Biochemist: The target is the Streptomyces peptide transporter permease SapC, possibly just one domain of it: MKTSKAILIATATVAVGILNAGRLQRGRTELAEKHHQETIELSREQHQQRLRLDTAALHQRLLAAIATDPEHCEIWNKGDITPEELANMVRVNRQISLNHLTFELGLTSPEKLLVQARSLMERPIVRDFWGKTRDFRSQESDGEATQTFIEILDREYAAAATEKPVVNTVA

The starting nanobody, numbered sequentially rather than by an antibody scheme, is: QLQLVESGGGLVQAGGSMRLSCAASGSETDIRQGWHRQAPGKQRELVAAIGTIRINYDDSVKGRFTISRDNTKNTVYLQMNSLKVEDTAVYYCARKAIADKYVERYWGQGTQVTVSS

The predicted pose of the binder on its target:
């Protein structure tokens, strides 16, 4: 009788211990799987950012090649502008595209972009390019970052367009 | 910080007109300003927005509503003409502005517009 009760109690204690070990192992497995899924997602995000950066670098090299070779420029000429005018538009486009990319990636703050945009819009050739192309950029892209980028450049474009020259009459 | 105060709401008969005002206090670099509205049981929706160059309207208000801005008073207006019962809503002004390293969106408290038949 005492031996049978002792065996039953010991068996129940071992069974509870096995169930508790199973709960702990399940919890560890679920946490490990959650961490694995988070790591996979981060890796995918980093890979996509790398692909975007590499693609942008290739695009920048193409624009540079077009801008430095007038005969190459003529392939892309859409209108009655000179090869030199087209090359200059491509150079401006290259700069603005870089500013857009660095902003979209979060490498440039909105405040820093405002300063960069002000500097860009001081040049008449940049204002001419932006005035001709901003509507097209707006139509081709969506997403909050691109809309914000365009709004900041529009602000500095408009400010520079209304600026009156300071006339110094002292000889 | 930027604070927005709406005014001009109230009761108006259908076919009537009303002008809402949104005055801002504080010194932020504004990049886009606008009006949204929320009718009972519906989600908040854009009504009109004004940037430096471009103005946008919801299709339901085109030709009836006009957004404008007075930069010397730091105030944005919404002129609402030919009002309909369906225009009844709480109207919120909103601003998108640069705050340090971020673009932030600021909301007013809202003003009730009620259009009676």
């Amino acid at each position: 009788m005492k031996t049978s009760k002792a065996i039953l109690i010991a068996t129940a204690t071992v069974a509870v211990g096995i169930l508790n070990a199973g709960r702990l192992q399940r919890g560890r497995t679920e946490l490990a799987e959650k961490h694995h899924q988070e790591t996979i997602e981060l890796s995918r995000e980093q890979h996509q950012q790398r692909l975007r950066l590499d693609t942008a670098a290739l695009h920048q090299r193409l624009l540079a090649a077009i801008a430095t070779d007038p005969e190459h420029c003529e392939i892309w000429n859409k209108g009655d502008i000179t090869p030199e005018e087209l090359a200059n538009m491509v150079r401006v486009n290259r700069q603005i595209s870089l500013n857009h990319l660095t902003f979209e990636l979060g490498l440039t703050s909105p405040e820093k972009l405002l300063v960069q945009a002000r500097s860009l819009m001081e040049r008449p050739i940049v204002r001419d390019f932006w005035g001709k192309t901003r509507d097209f950029r707006s139509q081709e892209s969506d997403g909050e970052a691109t809309q914000t980028f365009i709004e900041i450049l529009d602000r500095e474009y408009a400010a520079a367009a209304t600026e009156k020259p300071v006339v110094n009459t002292v000889a | 910080q930027l604070q927005l105060v709406e005014s001009g709401g109230g009761l108006v008969q259908a076919g009537g007109s009303m002008r809402l005002s949104c005055a801002a206090s504080g010194s932020e670099t504004d990049i886009r300003q606008g009006w949204h509205r929320q009718a009972p049981g519906k989600q908040r929706e854009l009504v009109a927005a004004i940037g430096t160059i471009r103005i946008n309207y919801d299709d339901s208000v085109k030709g009836r509503f006009t957004i404008s801005r007075d930069n010397t008073k730091n105030t944005v207006y919404l002129q609402m003409n030919s009002l309909k019962v369906e225009d009844t809503a709480v109207y919120y002004c909103a601003r998108k502005a640069i705050a340090d390293k971020y673009v932030e969106r600021y909301w007013g408290q809202g003003t009730q517009v009620t259009v009676s038949s």

Structural biologist: The structures are computed rather than measured, so read every effect on binding as a prediction.

Biochemist: What does T29I, in CDR1, do to binding?

Structural biologist: Neutral, by prediction. Binder Thr29 rests against target Arg155, and isoleucine also reaches target Leu114. That extra nonpolar contact brings no clear benefit, so the starting design remains our template, the best so far.

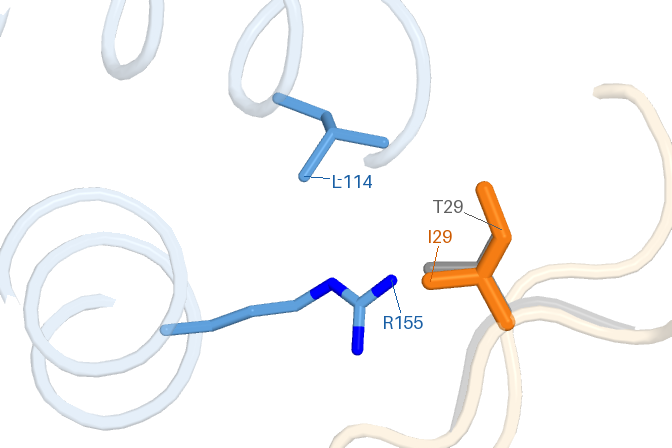
T29I is shown with the old side chain in gray, the new one in orange, and target Leu114 and Arg155 in blue. The close-ups each come from a single predicted structure, whose polar contacts are dashed; the discussion ignores those that don't recur across predictions.

Biochemist: Is the CDR2 mutant I53L a weaker or stronger partner?

Structural biologist: Stronger, the prediction says, and it becomes the template. Both side chains lie against target Arg134, Asp154 and Tyr157, while binder Arg105 gains a salt bridge to target Glu144. Leucine branches farther from the backbone and may fit this helical surface more comfortably.

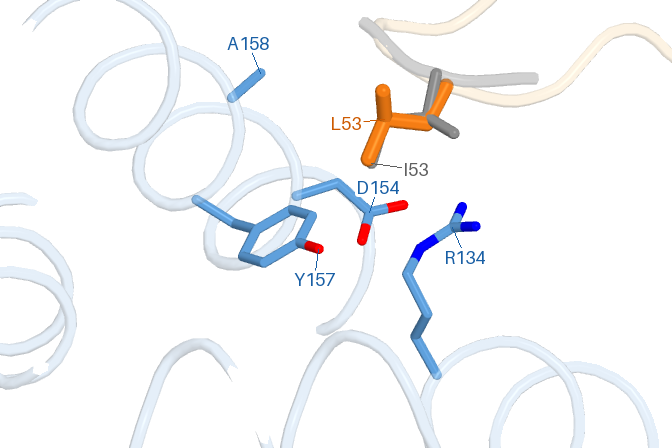
I53L is shown with target Arg134, Asp154, Tyr157 and Ala158.

Biochemist: Characterise the outcome of R54Y in CDR2 with I98L in CDR3.

Structural biologist: Impaired binding is predicted, so neither stays. Binder Arg54 has a hydrogen bond to target Ser138 and a salt bridge to Glu151, whereas tyrosine only grazes target Arg134 and Ser138. Binder Ile98 nestles among target Pro110, Glu111, Leu114 and Ile152, and leucine retains only Pro110. The nanobody repositions, and its Arg32 gains a hydrogen bond to target Gln147. The lost charge pair or the lost packing could be responsible.

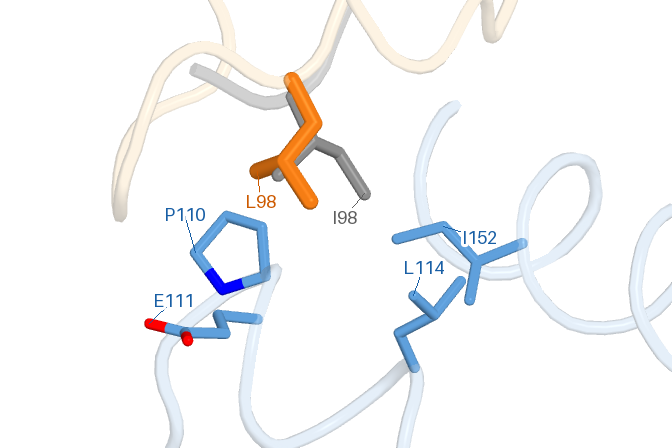
I98L is shown with target Pro110, Glu111, Leu114 and Ile152.

Biochemist: If K101N were made in CDR3, would binding suffer?

Structural biologist: Yes, predicted binding suffers, and the template stands. Binder Lys101 skims target Ser109, Pro110 and Glu111. Asparagine gains a backbone hydrogen bond with that glutamate, and binder Arg54 gains a salt bridge to target Asp135. These contacts don't explain the decline.

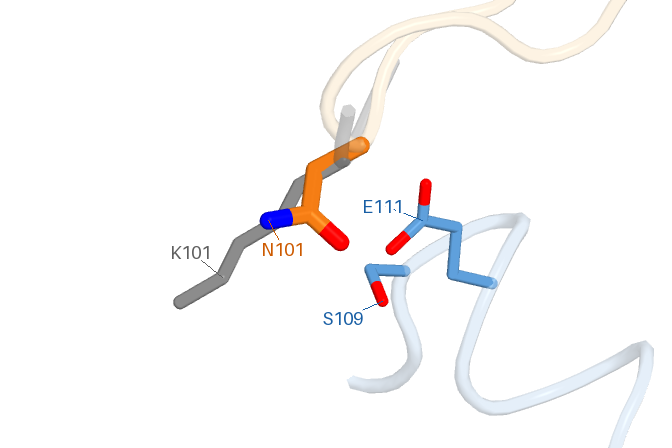
K101N is shown with target Ser109 and Glu111.

Biochemist: What's the effect of T29I together with E104Y in CDR3?

Structural biologist: Strongly negative in the prediction, so both are dropped. In the template, binder Thr29 touches target Leu114 and Arg155, and binder Glu104 has no consistent target partner. The mutant can't be placed reliably. Since T29I alone is neutral in the starting design, suspicion falls on E104Y or the combination.

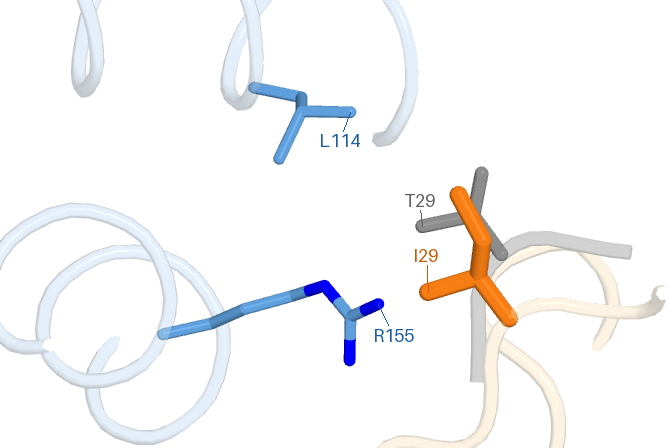
T29I is shown with target Leu114 and Arg155.

Biochemist: Does I31P in CDR1 with T52K in CDR2 make a weaker or stronger partner?

Structural biologist: Far weaker, as modelled, and we keep the template. There, binder Ile31 meets target Glu151 and Ile152, and binder Thr52 meets target Asp154 and Arg155. No convincing arrangement emerges for the mutant. Proline might distort the loop, or lysine might be repelled by target Arg155.

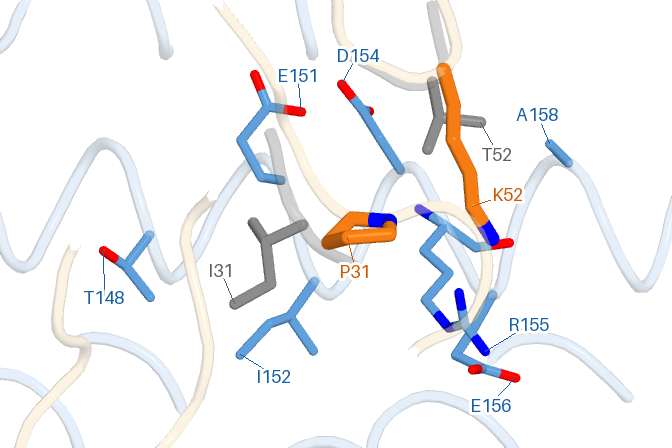
I31P and T52K are overlaid on the template's pose, near target Glu151, Ile152, Asp154 and Arg155.

Biochemist: How would you characterise L53K with the CDR3 swap D100K?

Structural biologist: Severely impaired binding is expected, so neither carries forward. Binder Leu53 sits against target Arg134, Asp154 and Tyr157, while binder Asp100 just brushes target Glu111. The mutant's position is uncertain. A positive charge may be unwelcome where leucine adjoins arginine, but the swaps aren't separated.

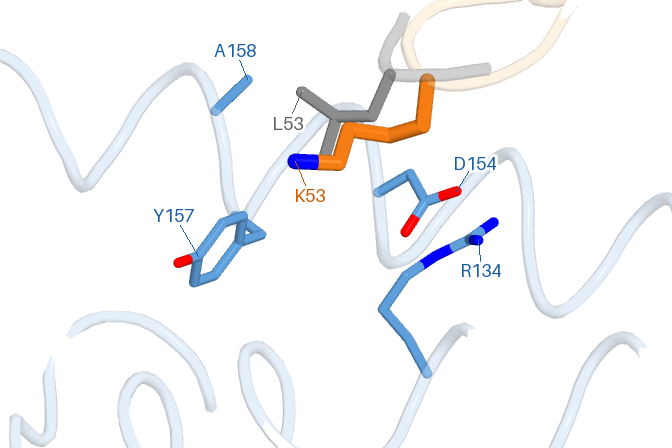
L53K is shown with target Arg134, Asp154, Tyr157 and Ala158.

Biochemist: Would binding suffer with I31H and L53Q?

Structural biologist: Yes, greatly, by prediction, and the template is unchanged. These swaps put more polar groups where binder Ile31 covers target Ile152 and binder Leu53 covers target Tyr157. Lost hydrophobic packing is a plausible cause, though there's no dependable mutant complex to inspect.

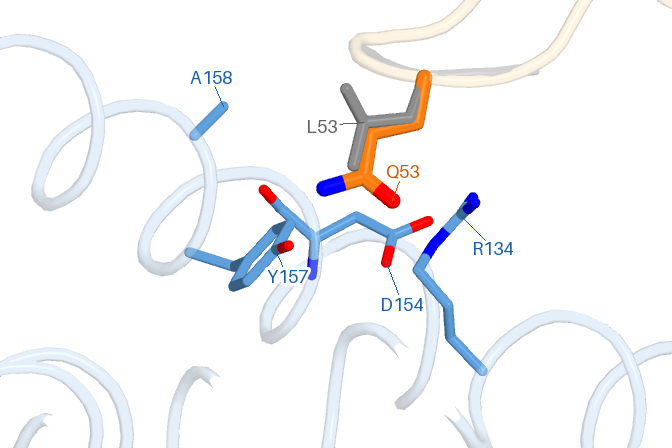
L53Q is overlaid on the template's pose, near target Arg134, Asp154, Tyr157 and Ala158.

Biochemist: What's the effect of Y102I plus V103W in CDR3?

Structural biologist: Negative, as computed, so both are left behind. Binder Val103 leans on target Pro110, which binder Tyr102 scarcely reaches. The mutant's contacts are unresolved. Tryptophan may be too bulky for valine's place, or losing tyrosine may alter the loop.

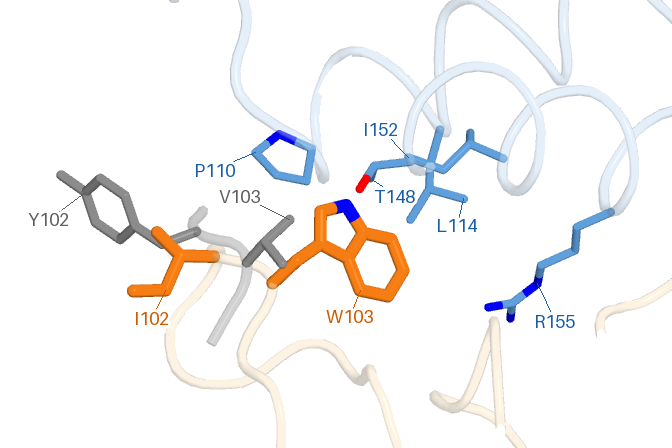
Y102I and V103W are shown with target Pro110, Leu114, Thr148, Ile152 and Arg155.

Biochemist: Is the mutant with D30A in CDR1 and I98L weaker or stronger?

Structural biologist: Much weaker, the prediction suggests, and it isn't kept. It has no trustworthy placement. Binder Asp30 makes a backbone hydrogen bond to target Arg155, which alanine could in principle preserve. I98L appears in another losing pair, hinting that isoleucine's shape matters beside target Pro110 and Ile152, although removing aspartate's charge could also hurt.

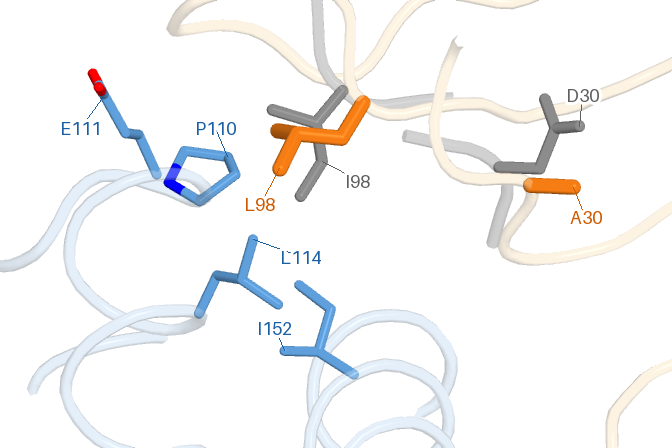
D30A and I98L are shown with target Pro110, Glu111, Leu114 and Ile152.

Biochemist: Characterise G51R in CDR2 combined with K96S in CDR3.

Structural biologist: Modelled binding is impaired, so the template holds. Binder Gly51 hardly reaches target Glu151, while arginine presses against it and forms a salt bridge. However, serine loses binder Lys96's salt bridge to target Glu144 and hydrogen bond to Thr148. The nanobody moves, and its Arg105 also parts from Glu144. The new charge pair apparently can't make up for those losses.

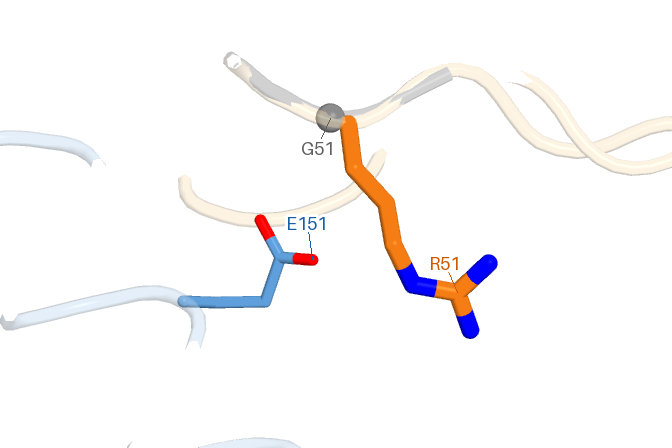
G51R is shown with target Glu151.

Biochemist: If I98Y were made alone, would binding suffer?

Structural biologist: Yes, a large loss is predicted, so binder Ile98 stays. Its fit among target Pro110, Glu111, Leu114 and Ile152 gives way to a complex with no well-defined geometry. This mostly nonpolar patch probably suits a compact aliphatic group better than a long aromatic with a polar tip.

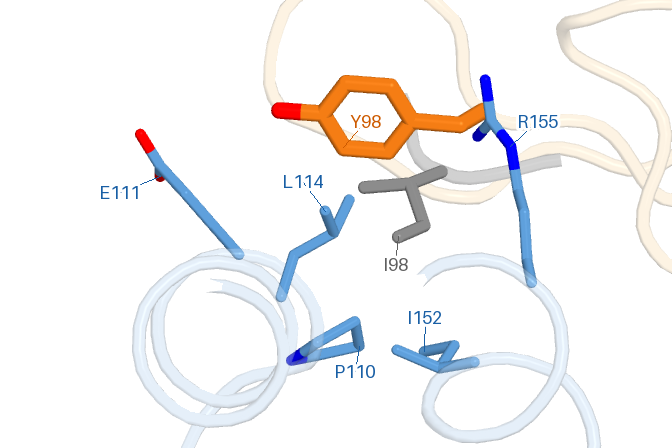
I98Y is shown with target Pro110, Glu111, Leu114, Ile152 and Arg155.

Biochemist: What's the effect of T29Y with A99S in CDR3?

Structural biologist: Positive, by prediction, and both enter the template. Binder Tyr29 keeps threonine's contacts with target Leu114 and Arg155 and reaches far enough to hydrogen-bond to Glu156. Neither alanine nor serine at binder position 99 engages the target consistently. The pose adjusts, and binder Arg54 gains a hydrogen bond to the backbone of target Ser138. Tyrosine offers a visible explanation, but serine could contribute through loop shape.

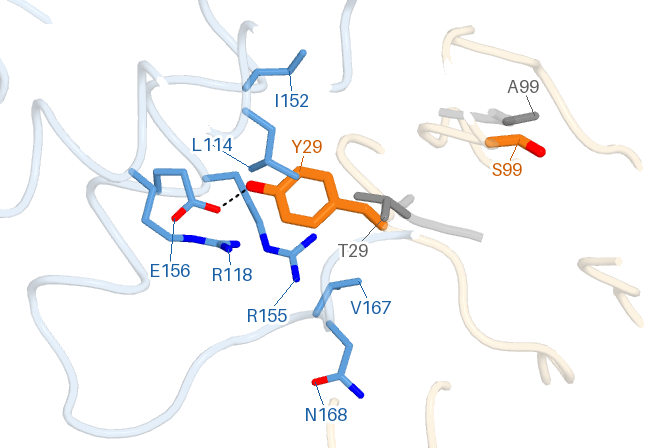
T29Y and A99S are shown with target residues including Leu114, Arg155 and Glu156.

Biochemist: Is the I31L and T52A mutant a weaker or stronger partner?

Structural biologist: Stronger, as modelled, making it the new template. Binder Leu31 retains isoleucine's packing against target Glu151 and Ile152. Binder Ala52 gives up threonine's hydrogen bonds to target Arg134 and Asp154 and its contact with Ala158, and simply rests on Asp154 and Arg155.

As the nanobody resettles, its Leu53 trades contacts with target Arg134 and Ser138, and a backbone hydrogen bond to Asp154, for packing against Tyr157. Binder Arg54 comes against target Arg134 despite their like charges. A smaller residue at position 52 may permit a better overall fit, but neither swap can take sole credit.

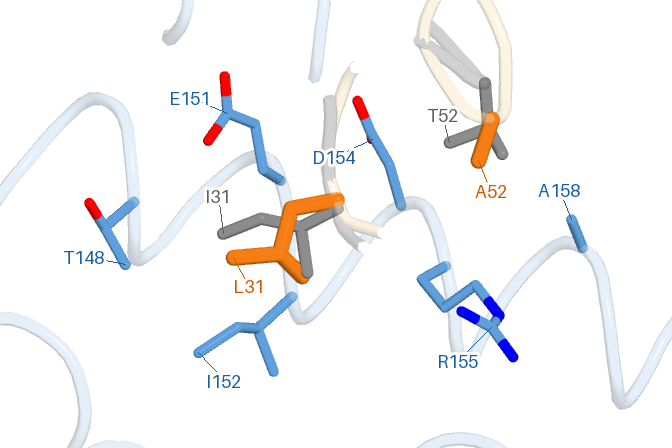
I31L and T52A are shown with target residues including Glu151, Ile152, Asp154 and Arg155.

Biochemist: Characterise Y29I together with R105Y in CDR3.

Structural biologist: Predicted binding is essentially unchanged, so the template stays. Binder Ile29 still touches target Leu114 and Arg155 but loses the hydrogen bond to Glu156. Binder Tyr105 replaces arginine's salt bridge to target Glu144 with a hydrogen bond. Either the lost interactions are dispensable or the swaps offset each other.

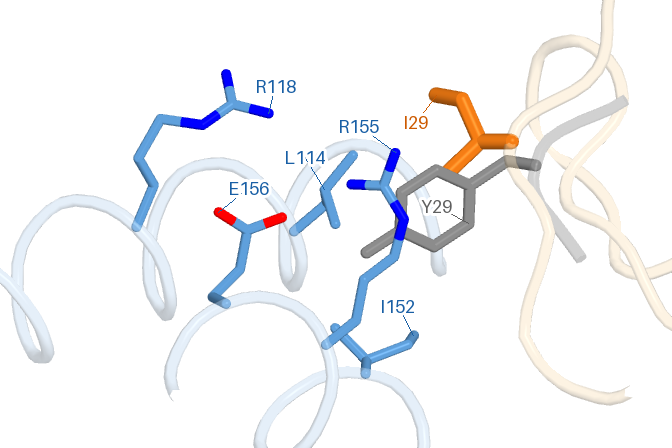
Y29I is shown with target Leu114, Arg118, Ile152, Arg155 and Glu156.

Biochemist: Which design comes out best overall?

Structural biologist: The one carrying T29Y, I31L, T52A, I53L and A99S. It is predicted to bind far better than the start, with moderate confidence in its interface.

Its sequence is: QLQLVESGGGLVQAGGSMRLSCAASGSEYDLRQGWHRQAPGKQRELVAAIGALRINYDDSVKGRFTISRDNTKNTVYLQMNSLKVEDTAVYYCARKAISDKYVERYWGQGTQVTVSS

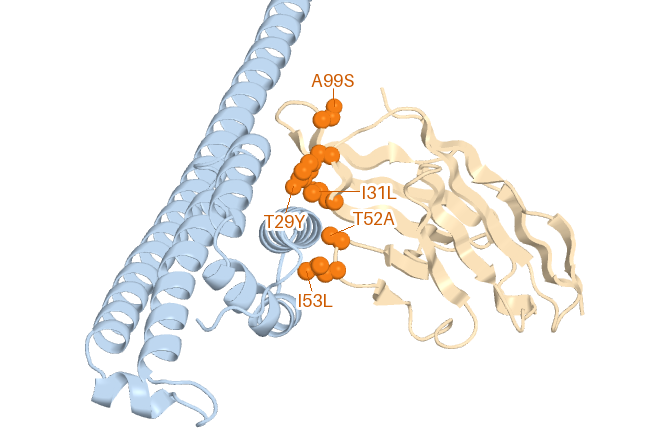
The final complex is shown with the target in pale blue, the binder in pale orange, and side chains that differ from the start as orange spheres.

Biochemist: So what does this target want from a binder?

Structural biologist: The predictions favor well-fitted aliphatic side chains against its helices. The clearest cases are binder Leu53 by target Asp154 and Tyr157, and binder Ile98 by target Pro110 and Ile152. Paired swaps give softer support for the binder's leucine at 31, small alanine at 52 and valine at 103. Position 29 is more forgiving, accommodating tyrosine or isoleucine against target Leu114 and Arg155.

Around that packing, the favored design meets acidic groups with positive ones. Binder Arg32 and Lys96 pair with target Glu151, binder Lys96 and Arg105 with target Glu144, and binder Arg54 with target Asp135.

The predictions argue against tyrosine at binder position 98. With less certainty about the individual swaps, they also disfavor leucine there, polar or charged residues at 53, proline or histidine at 31, lysine at 52, tryptophan at 103, and removing the charge at 54 or 96. They favor keeping binder Lys101, and probably Glu104, even though these make little or no contact with the target.